Engineer: The target is a DUF4369 domain-containing protein from Bacteroides.

Target sequence: MKYKSVLLIAVFVCIAQLFYGQERYTIRGEFPDHSLDNEYVLLYDRSALQGESERLKEAFIDSILVVDKVFHYEGTIDRKPFLASIYCSKGRHLKYSTTFIIEPGNVRIRITDWENEGDVLGTPINDDYNTYIIERGKQIGGRRSLKTGRGEIKKVVLIREMINTYLSKMRTNTLKKADLDF

Starting minibinder: DEEEMKKLMEKYKKEFEEKMKNFKGSPEDKKMLEEMFKDFVENGEFSSEEEMFDAYIPIMVHVLALQ

The two are predicted to dock like this:
């Protein structure tokens, strides 16, 4: 093997490593039936929206085709975990939406029926949030609601601290009535 | 709360009306968008501002796509 070729390969590898400072994430979702096949799931950086529809173009990340009940997306992230939203419509009707955290790793979204928000799993903050919602539901005896669960995830770090505190008290059987208020 | 929800809905009504006044798409598409928004206002059941926003966003996506 010529050492010029080895040197060229080595330079190429070094240059490629300079571009690999970004981390990767995936999103895979599965709907409960085929009603959204061939529709697009629209993915937005919810933090960039700042509650203003005028920011739609700058907050837009991508559109993701639904195939055989499934959608799959691969992206990169070079910042702290952030809040993301997806929307999927059928015709003029919003059929599904949810908000979750984008962070490095493989995010999985499973919707078992159309009356529930579904589970968002596969990455640390999403796992903790999902556990929090399930355990809170057991304590208050009701279904999780978008208001009680999603309304409180505006600050990713604060929400994670709240979830960890709640789960710790559950494990040590020291949960108090005040801990159930949002 | 209910007061903040009412203010947000009024904001969306003004924003949508302004977009329809300057709408550059077909009259047929304009009528469809107005029906979508009417349904949002009249039949929407929202327990939070975030829920209302999430229902409004698809309408604005259609406004952008159809003009």
């Amino acid at each position: 093997m010529k050492y010029k070729s080895v040197l060229l390969i080595a330079v190429f590898v070094c240059i490629a490593q300079l571009f690999y400072g970004q981390e990767r994430y995936t999103i895979r979702g599965e709907f409960p039936d085929h009603s959204l096949d061939n529709e697009y799931v629209l993915l937005y950086d919810r933090s960039a929206l700042q509650g203003e529809s005028e920011r739609l173009k700058e907050a837009f990340i991508d559109s993701i085709l639904v195939v055989d009940k499934v959608f799959h997306y691969e992206g990169t992230i070079d910042r702290k975990p952030f809040l993301a939203s997806i929307y999927c419509s059928k015709g003029r009707h919003l059929k599904y939406s949810t908000t979750f955290i984008i962070e490095p790793g493989n995010v999985r979204i499973r919707i078992t029926d159309w009356e529930n928000e579904g589970d968002v799993l596969g990455t640390p903050i999403n796992d903790d949030y999902n556990t929090y919602i399930i355990e809170r539901g057991k304590q208050i005896g009701g279904r999780r609601s978008l208001k009680t669960g999603r309304g409180e995830i505006k600050k990713v770090v604060l929400i994670r601290e709240m979830i960890n505190t709640y789960l710790s008290k559950m494990r040590t059987n020291t949960l108090k009535k005040a801990d159930l208020d949002f | 709360d209910e007061e903040e929800m009412k203010k947000l809905m009024e904001k969306y009504k003004k924003e949508f009306e302004e977009k329809m006044k300057n709408f550059k798409g077909s009259p047929e598409d304009k009528k469809m968008l107005e029906e979508m928004f009417k349904d949002f206002v009249e039949n929407g059941e929202f327990s939070s501002e975030e829920e209302m926003f999430d229902a409004y966003i698809p309408i604005m996506v259609h406004v952008l796509a159809l003009q």

Analyst: None of these binders has been made or tested, so every structure and binding effect here is a prediction.

Engineer: What does E50N+F53L do in the binder's third helix?

Analyst: Glu50 and Phe53 have no assignable contacts, because the starting design has no reliable pose. The pair is predicted to bind worse. Its placement is also uncertain, so contacts cannot explain why.

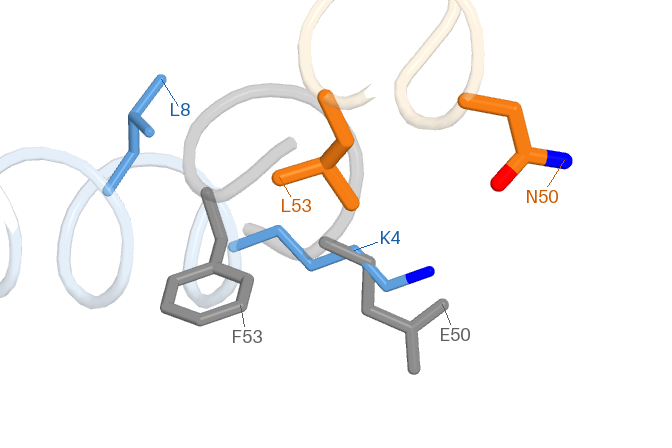
E50N+F53L near target Lys4 and Leu8, with the old binder overlaid on the new pose, old side chains gray, new ones orange and target residues blue. Dashes in these pictures mark polar contacts in a single prediction; a bond that most other predictions lack is treated as absent in the text.

Engineer: And M32Y, in the second helix?

Analyst: Met32 likewise has no known partner. The substitution is expected to hurt, and the binder still has no dependable position. We keep the starting sequence.

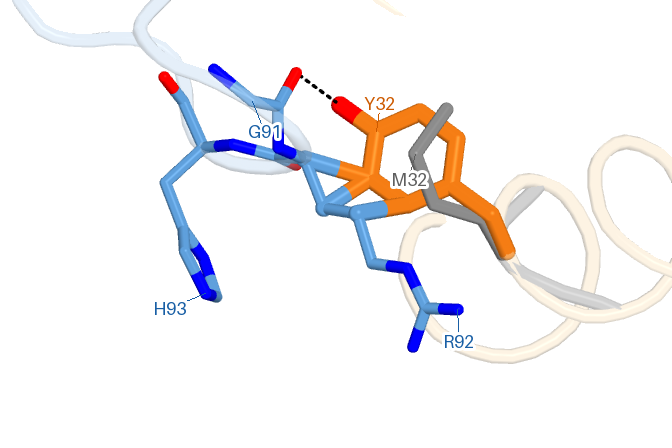
M32Y near target Gly91, Arg92 and His93, with the old binder overlaid on the new pose.

Engineer: What about M32Y+P58K?

Analyst: Pro58, in the third helix, has no defined contacts either. The modelled interface improves, and this becomes the working design. Tyr32 lies against target Arg92 and His93, hydrogen bonding to the Arg92 backbone and to His93. Lys58 rests on target Tyr87 and Leu94, despite the like charge of nearby Arg160. Since M32Y alone hurts, P58K makes the difference here, perhaps by removing a helix-distorting proline and adding a long side chain for packing.

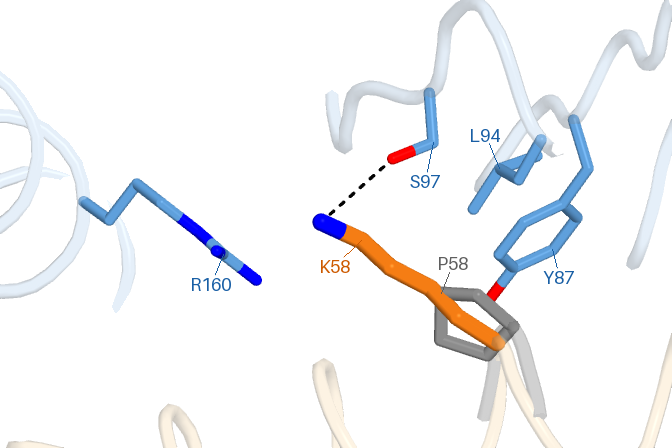
P58K near target Tyr87, Leu94 and Arg160, with the old binder overlaid on the new pose.

Engineer: How does I57M+K58Y compare with that?

Analyst: Ile57 sits against target Leu49, Ser53 and Leu56, and Lys58 against Tyr87 and Leu94. The modelled interaction gets much weaker, with no reliable pose left. These patches may not accommodate the new shapes, though either substitution could be responsible.

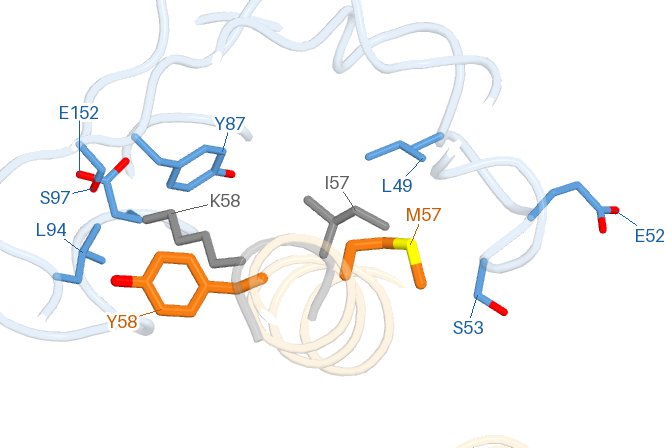
I57M+K58Y with target Leu49, Ser53, Tyr87 and Leu94.

Engineer: What happens with E50V+L64N?

Analyst: Glu50 forms a salt bridge with target Arg46 and touches Asn164, while Leu64 covers target Leu56 and Lys57. The pair is predicted to be harmless but no better, so it is not kept. Val50 meets target Arg160, and Asn64 only grazes Leu56. Binder Asp54 gains contact with target Val156, while Tyr32 loses its backbone hydrogen bond. Gains and losses may cancel.

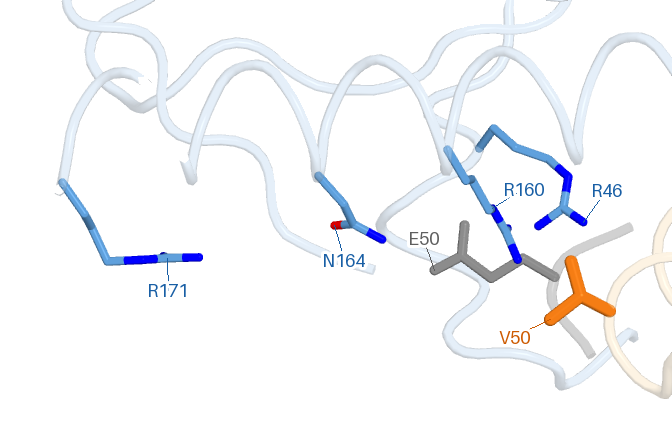
E50V with target Arg46, Arg160 and Asn164.

Engineer: And S47K, in the loop before the third helix?

Analyst: Ser47 hydrogen bonds to target Glu161. The variant is predicted to bind worse. Lys47 loses that bond and sits near target Lys154, so repulsion probably adds to the cost.

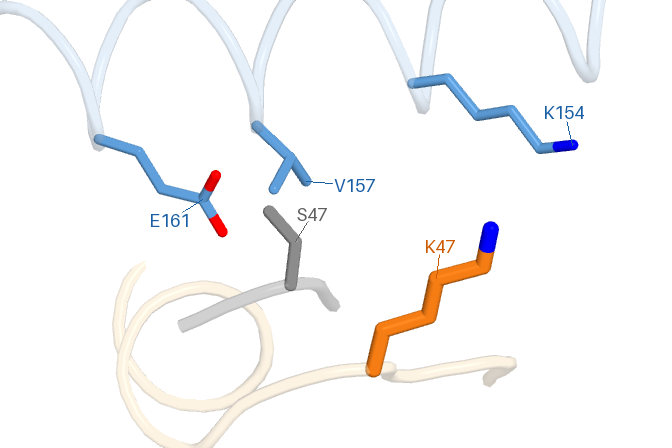
S47K with target Lys154, Val157 and Glu161.

Engineer: What comes of S48D+E51Q?

Analyst: Loop residue Ser48 has no lasting target contact, and Glu51, in the third helix, only brushes target Val157, Arg160 and Asn164. Together the substitutions are expected to help, and both join the working design. The pose shifts, with Asp48 still making no lasting contact and Gln51 just reaching target Thr148. Such sparse contacts do not explain the gain, and neither substitution can be credited alone.

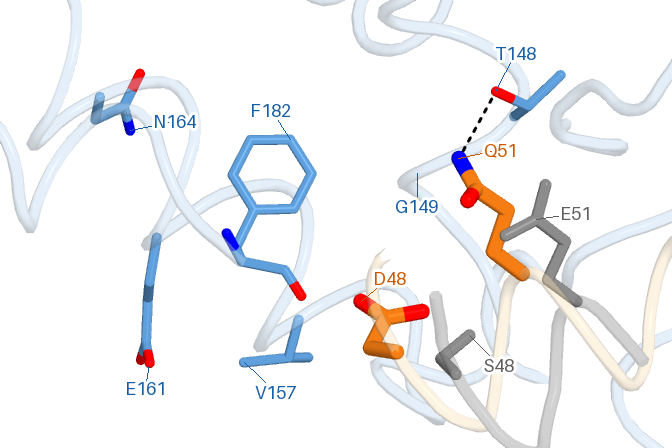
S48D+E51Q with target Thr148, Val157 and Asn164.

Engineer: How about D29R+H62R?

Analyst: Both positions face target Arg92. Asp29, in the second helix, forms a salt bridge with it. His62, in the third, hydrogen bonds to its backbone and leans on it and His93. The modelled interface deteriorates sharply, and the pose becomes uncertain. Two new positive charges beside an arginine plausibly repel it.

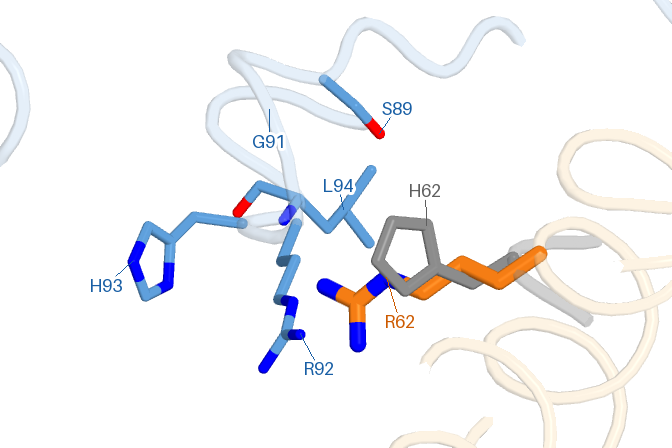
H62R with target Ser89, Arg92, His93 and Leu94.

Engineer: What does D54M+Y56W do?

Analyst: In the third helix, Asp54 pairs with target Arg46, and Tyr56 rests on target Ser53. The change is predicted to be very harmful, leaving no trustworthy placement. Methionine cannot make the salt bridge and tryptophan may be too bulky, but their effects cannot be separated.

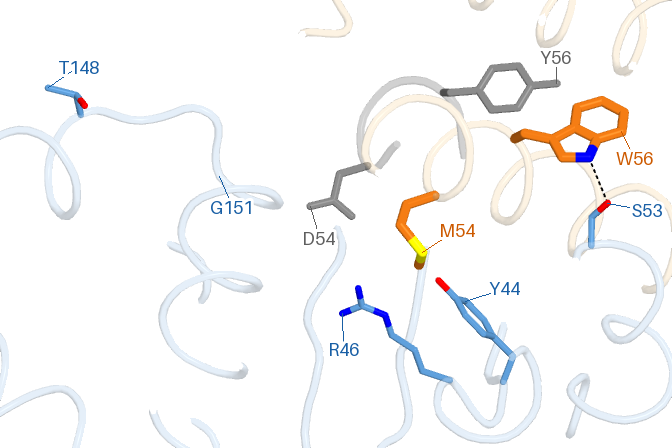
D54M+Y56W with target Tyr44, Arg46 and Ser53.

Engineer: And K11R+E50R?

Analyst: Lys11, in the first helix, makes a salt bridge with target Glu52, while Glu50 now bridges to target Arg46 and Lys154. The variant is predicted to bind far worse and has no settled pose. K11R preserves charge, so reversing the charge at position 50 is the likelier cause, though it is not isolated.

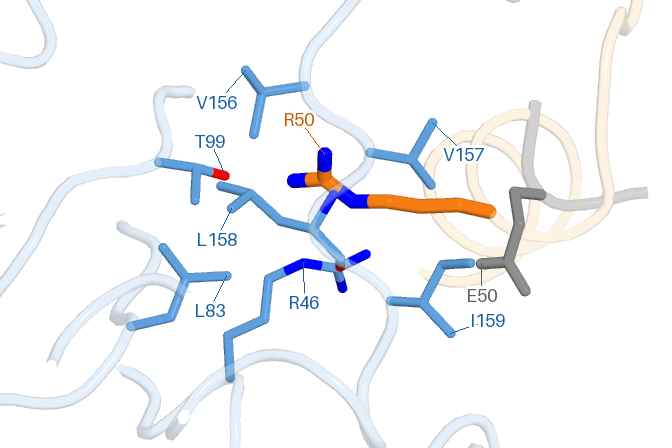
E50R with target Arg46, Val156 and Val157.

Engineer: What about D54S+V61T?

Analyst: Asp54 has its salt bridge to target Arg46, and Val61, further along the helix, nestles against target Tyr44, Leu56 and Tyr87. The modelled interaction gets weaker. In a shifted pose, Ser54 hydrogen bonds to Arg46, while Thr61 keeps both tyrosines but loses Leu56. Losing the charge pair, putting a hydroxyl in a hydrophobic patch, or both could account for it.

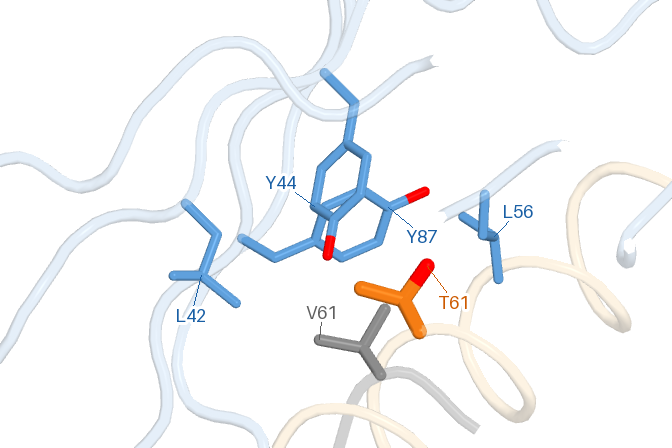
V61T with target Leu42, Tyr44, Leu56 and Tyr87.

Engineer: How does E50K+I57V fare?

Analyst: Glu50 pairs with target Arg46 and Lys154, and Ile57 contacts target Leu49, Ser53 and Leu56. This is expected to hurt badly, and no reliable pose remains. Valine offers less packing surface, and lysine would face positive charges. Since the variant carrying E50V holds level, position 50 may tolerate losing its charge better than reversing it.

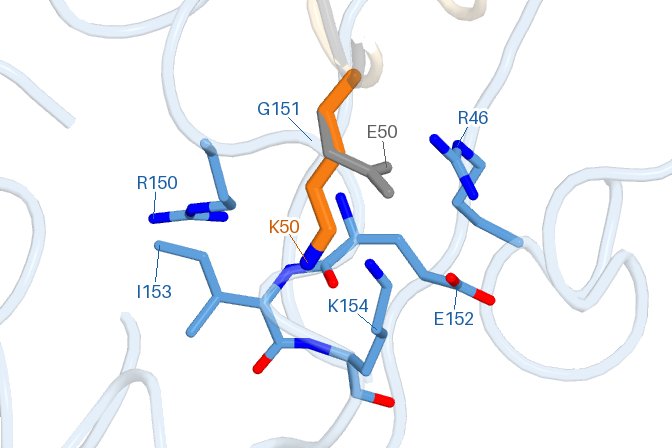
E50K with target Arg46 and Lys154, the variant overlaid on the earlier design's pose.

Engineer: What happens with H62L?

Analyst: His62 has that backbone hydrogen bond to target Arg92 and lies against Arg92 and His93. The modelled interface improves greatly, and Leu62 enters the working design. The pose shifts, and leucine only lightly touches target Ser89, Arg92 and Leu94. Those contacts hardly explain so large a gain. A nonpolar, helix-favoring residue may let the whole helix seat better.

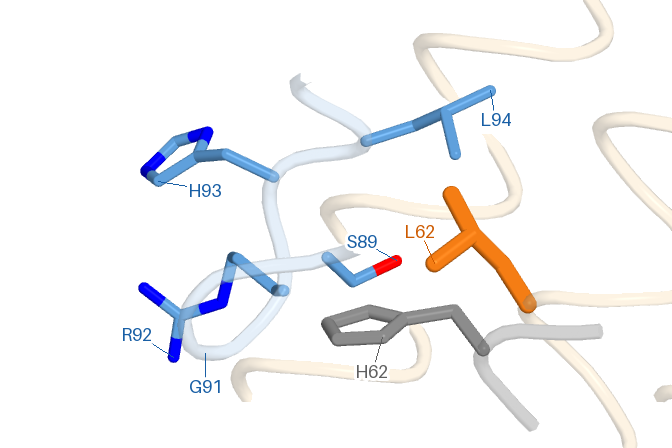
H62L with target Ser89, Arg92, His93 and Leu94.

Engineer: And K58A?

Analyst: Lys58 still lies across target Tyr87 and Leu94. The variant is predicted to bind much worse, and its placement becomes uncertain. Alanine suits helices, so avoiding proline is evidently not enough. Lysine's long, flexible chain or its charge probably matters, which also fits the poor result for the variant carrying Tyr58.

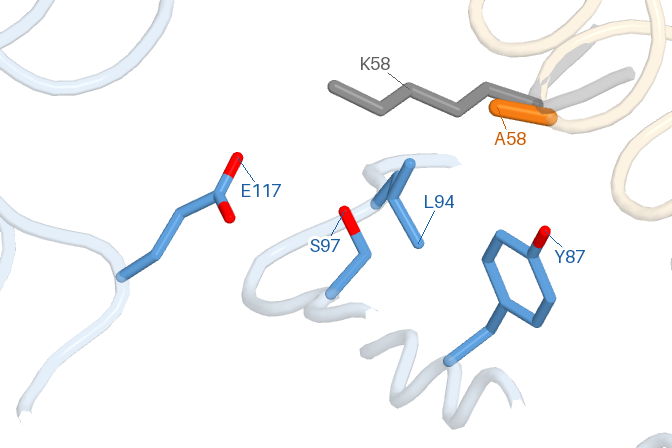
K58A with target Tyr87 and Leu94, the variant overlaid on the earlier design's pose.

Engineer: What does D29S do?

Analyst: Asp29 retains its salt bridge with target Arg92. The substitution is predicted to be harmful. Ser29 scarcely reaches Arg92, suggesting that the negative charge is useful here, as the variant carrying D29R also implies.

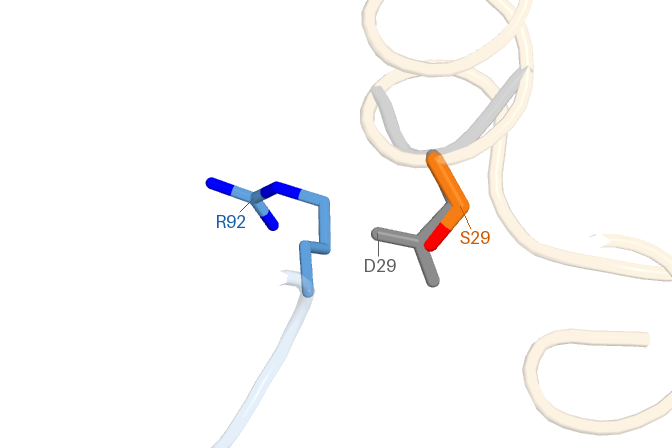
D29S with target Arg92, the old binder overlaid on the new pose.

Engineer: Which design comes out best overall?

Analyst: The one carrying M32Y+S48D+E51Q+P58K+H62L. It has a confidently modelled interface and is predicted to bind far better than the start.

Final sequence: DEEEMKKLMEKYKKEFEEKMKNFKGSPEDKKYLEEMFKDFVENGEFSDEEQMFDAYIKIMVLVLALQ

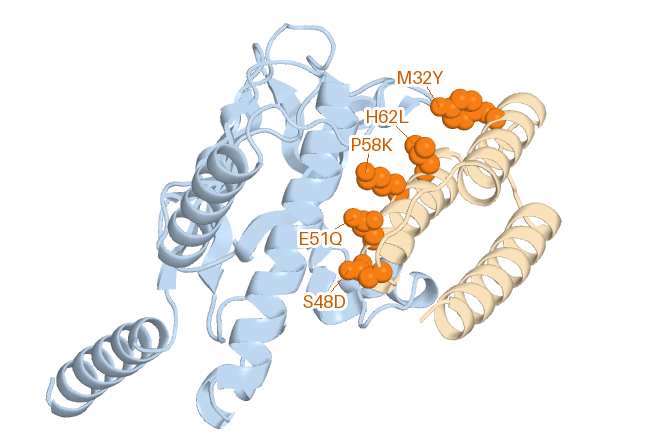
The final complex, with the target pale blue, the binder pale orange and side chains that differ from the start as orange spheres.

Engineer: So what does this target want from a binder?

Analyst: The predictions favor a largely hydrophobic helix face bordered by matched charges. Binder Phe53, Ile57, Val61 and Leu64 cover a surface including target Tyr44, Leu49, Leu56 and Tyr87, while Tyr56 and Met60 meet target Ser53. The clearest preferences, from single substitutions, are lysine at 58 over target Tyr87 and Leu94, leucine at 62, and aspartate at 29 facing target Arg92.

Around these, binder Tyr32 contacts target Arg92 and His93, Glu50 and Asp54 pair with target Arg46, and Lys11 pairs with target Glu52. Their individual worth is less certain.

The predictions argue against lysine at binder position 47 and proline or alanine at 58. On evidence from paired substitutions, they also discourage positive charges at 29, 50 and 62, removing the acid at 54, and reshaping Ile57 or making Val61 polar.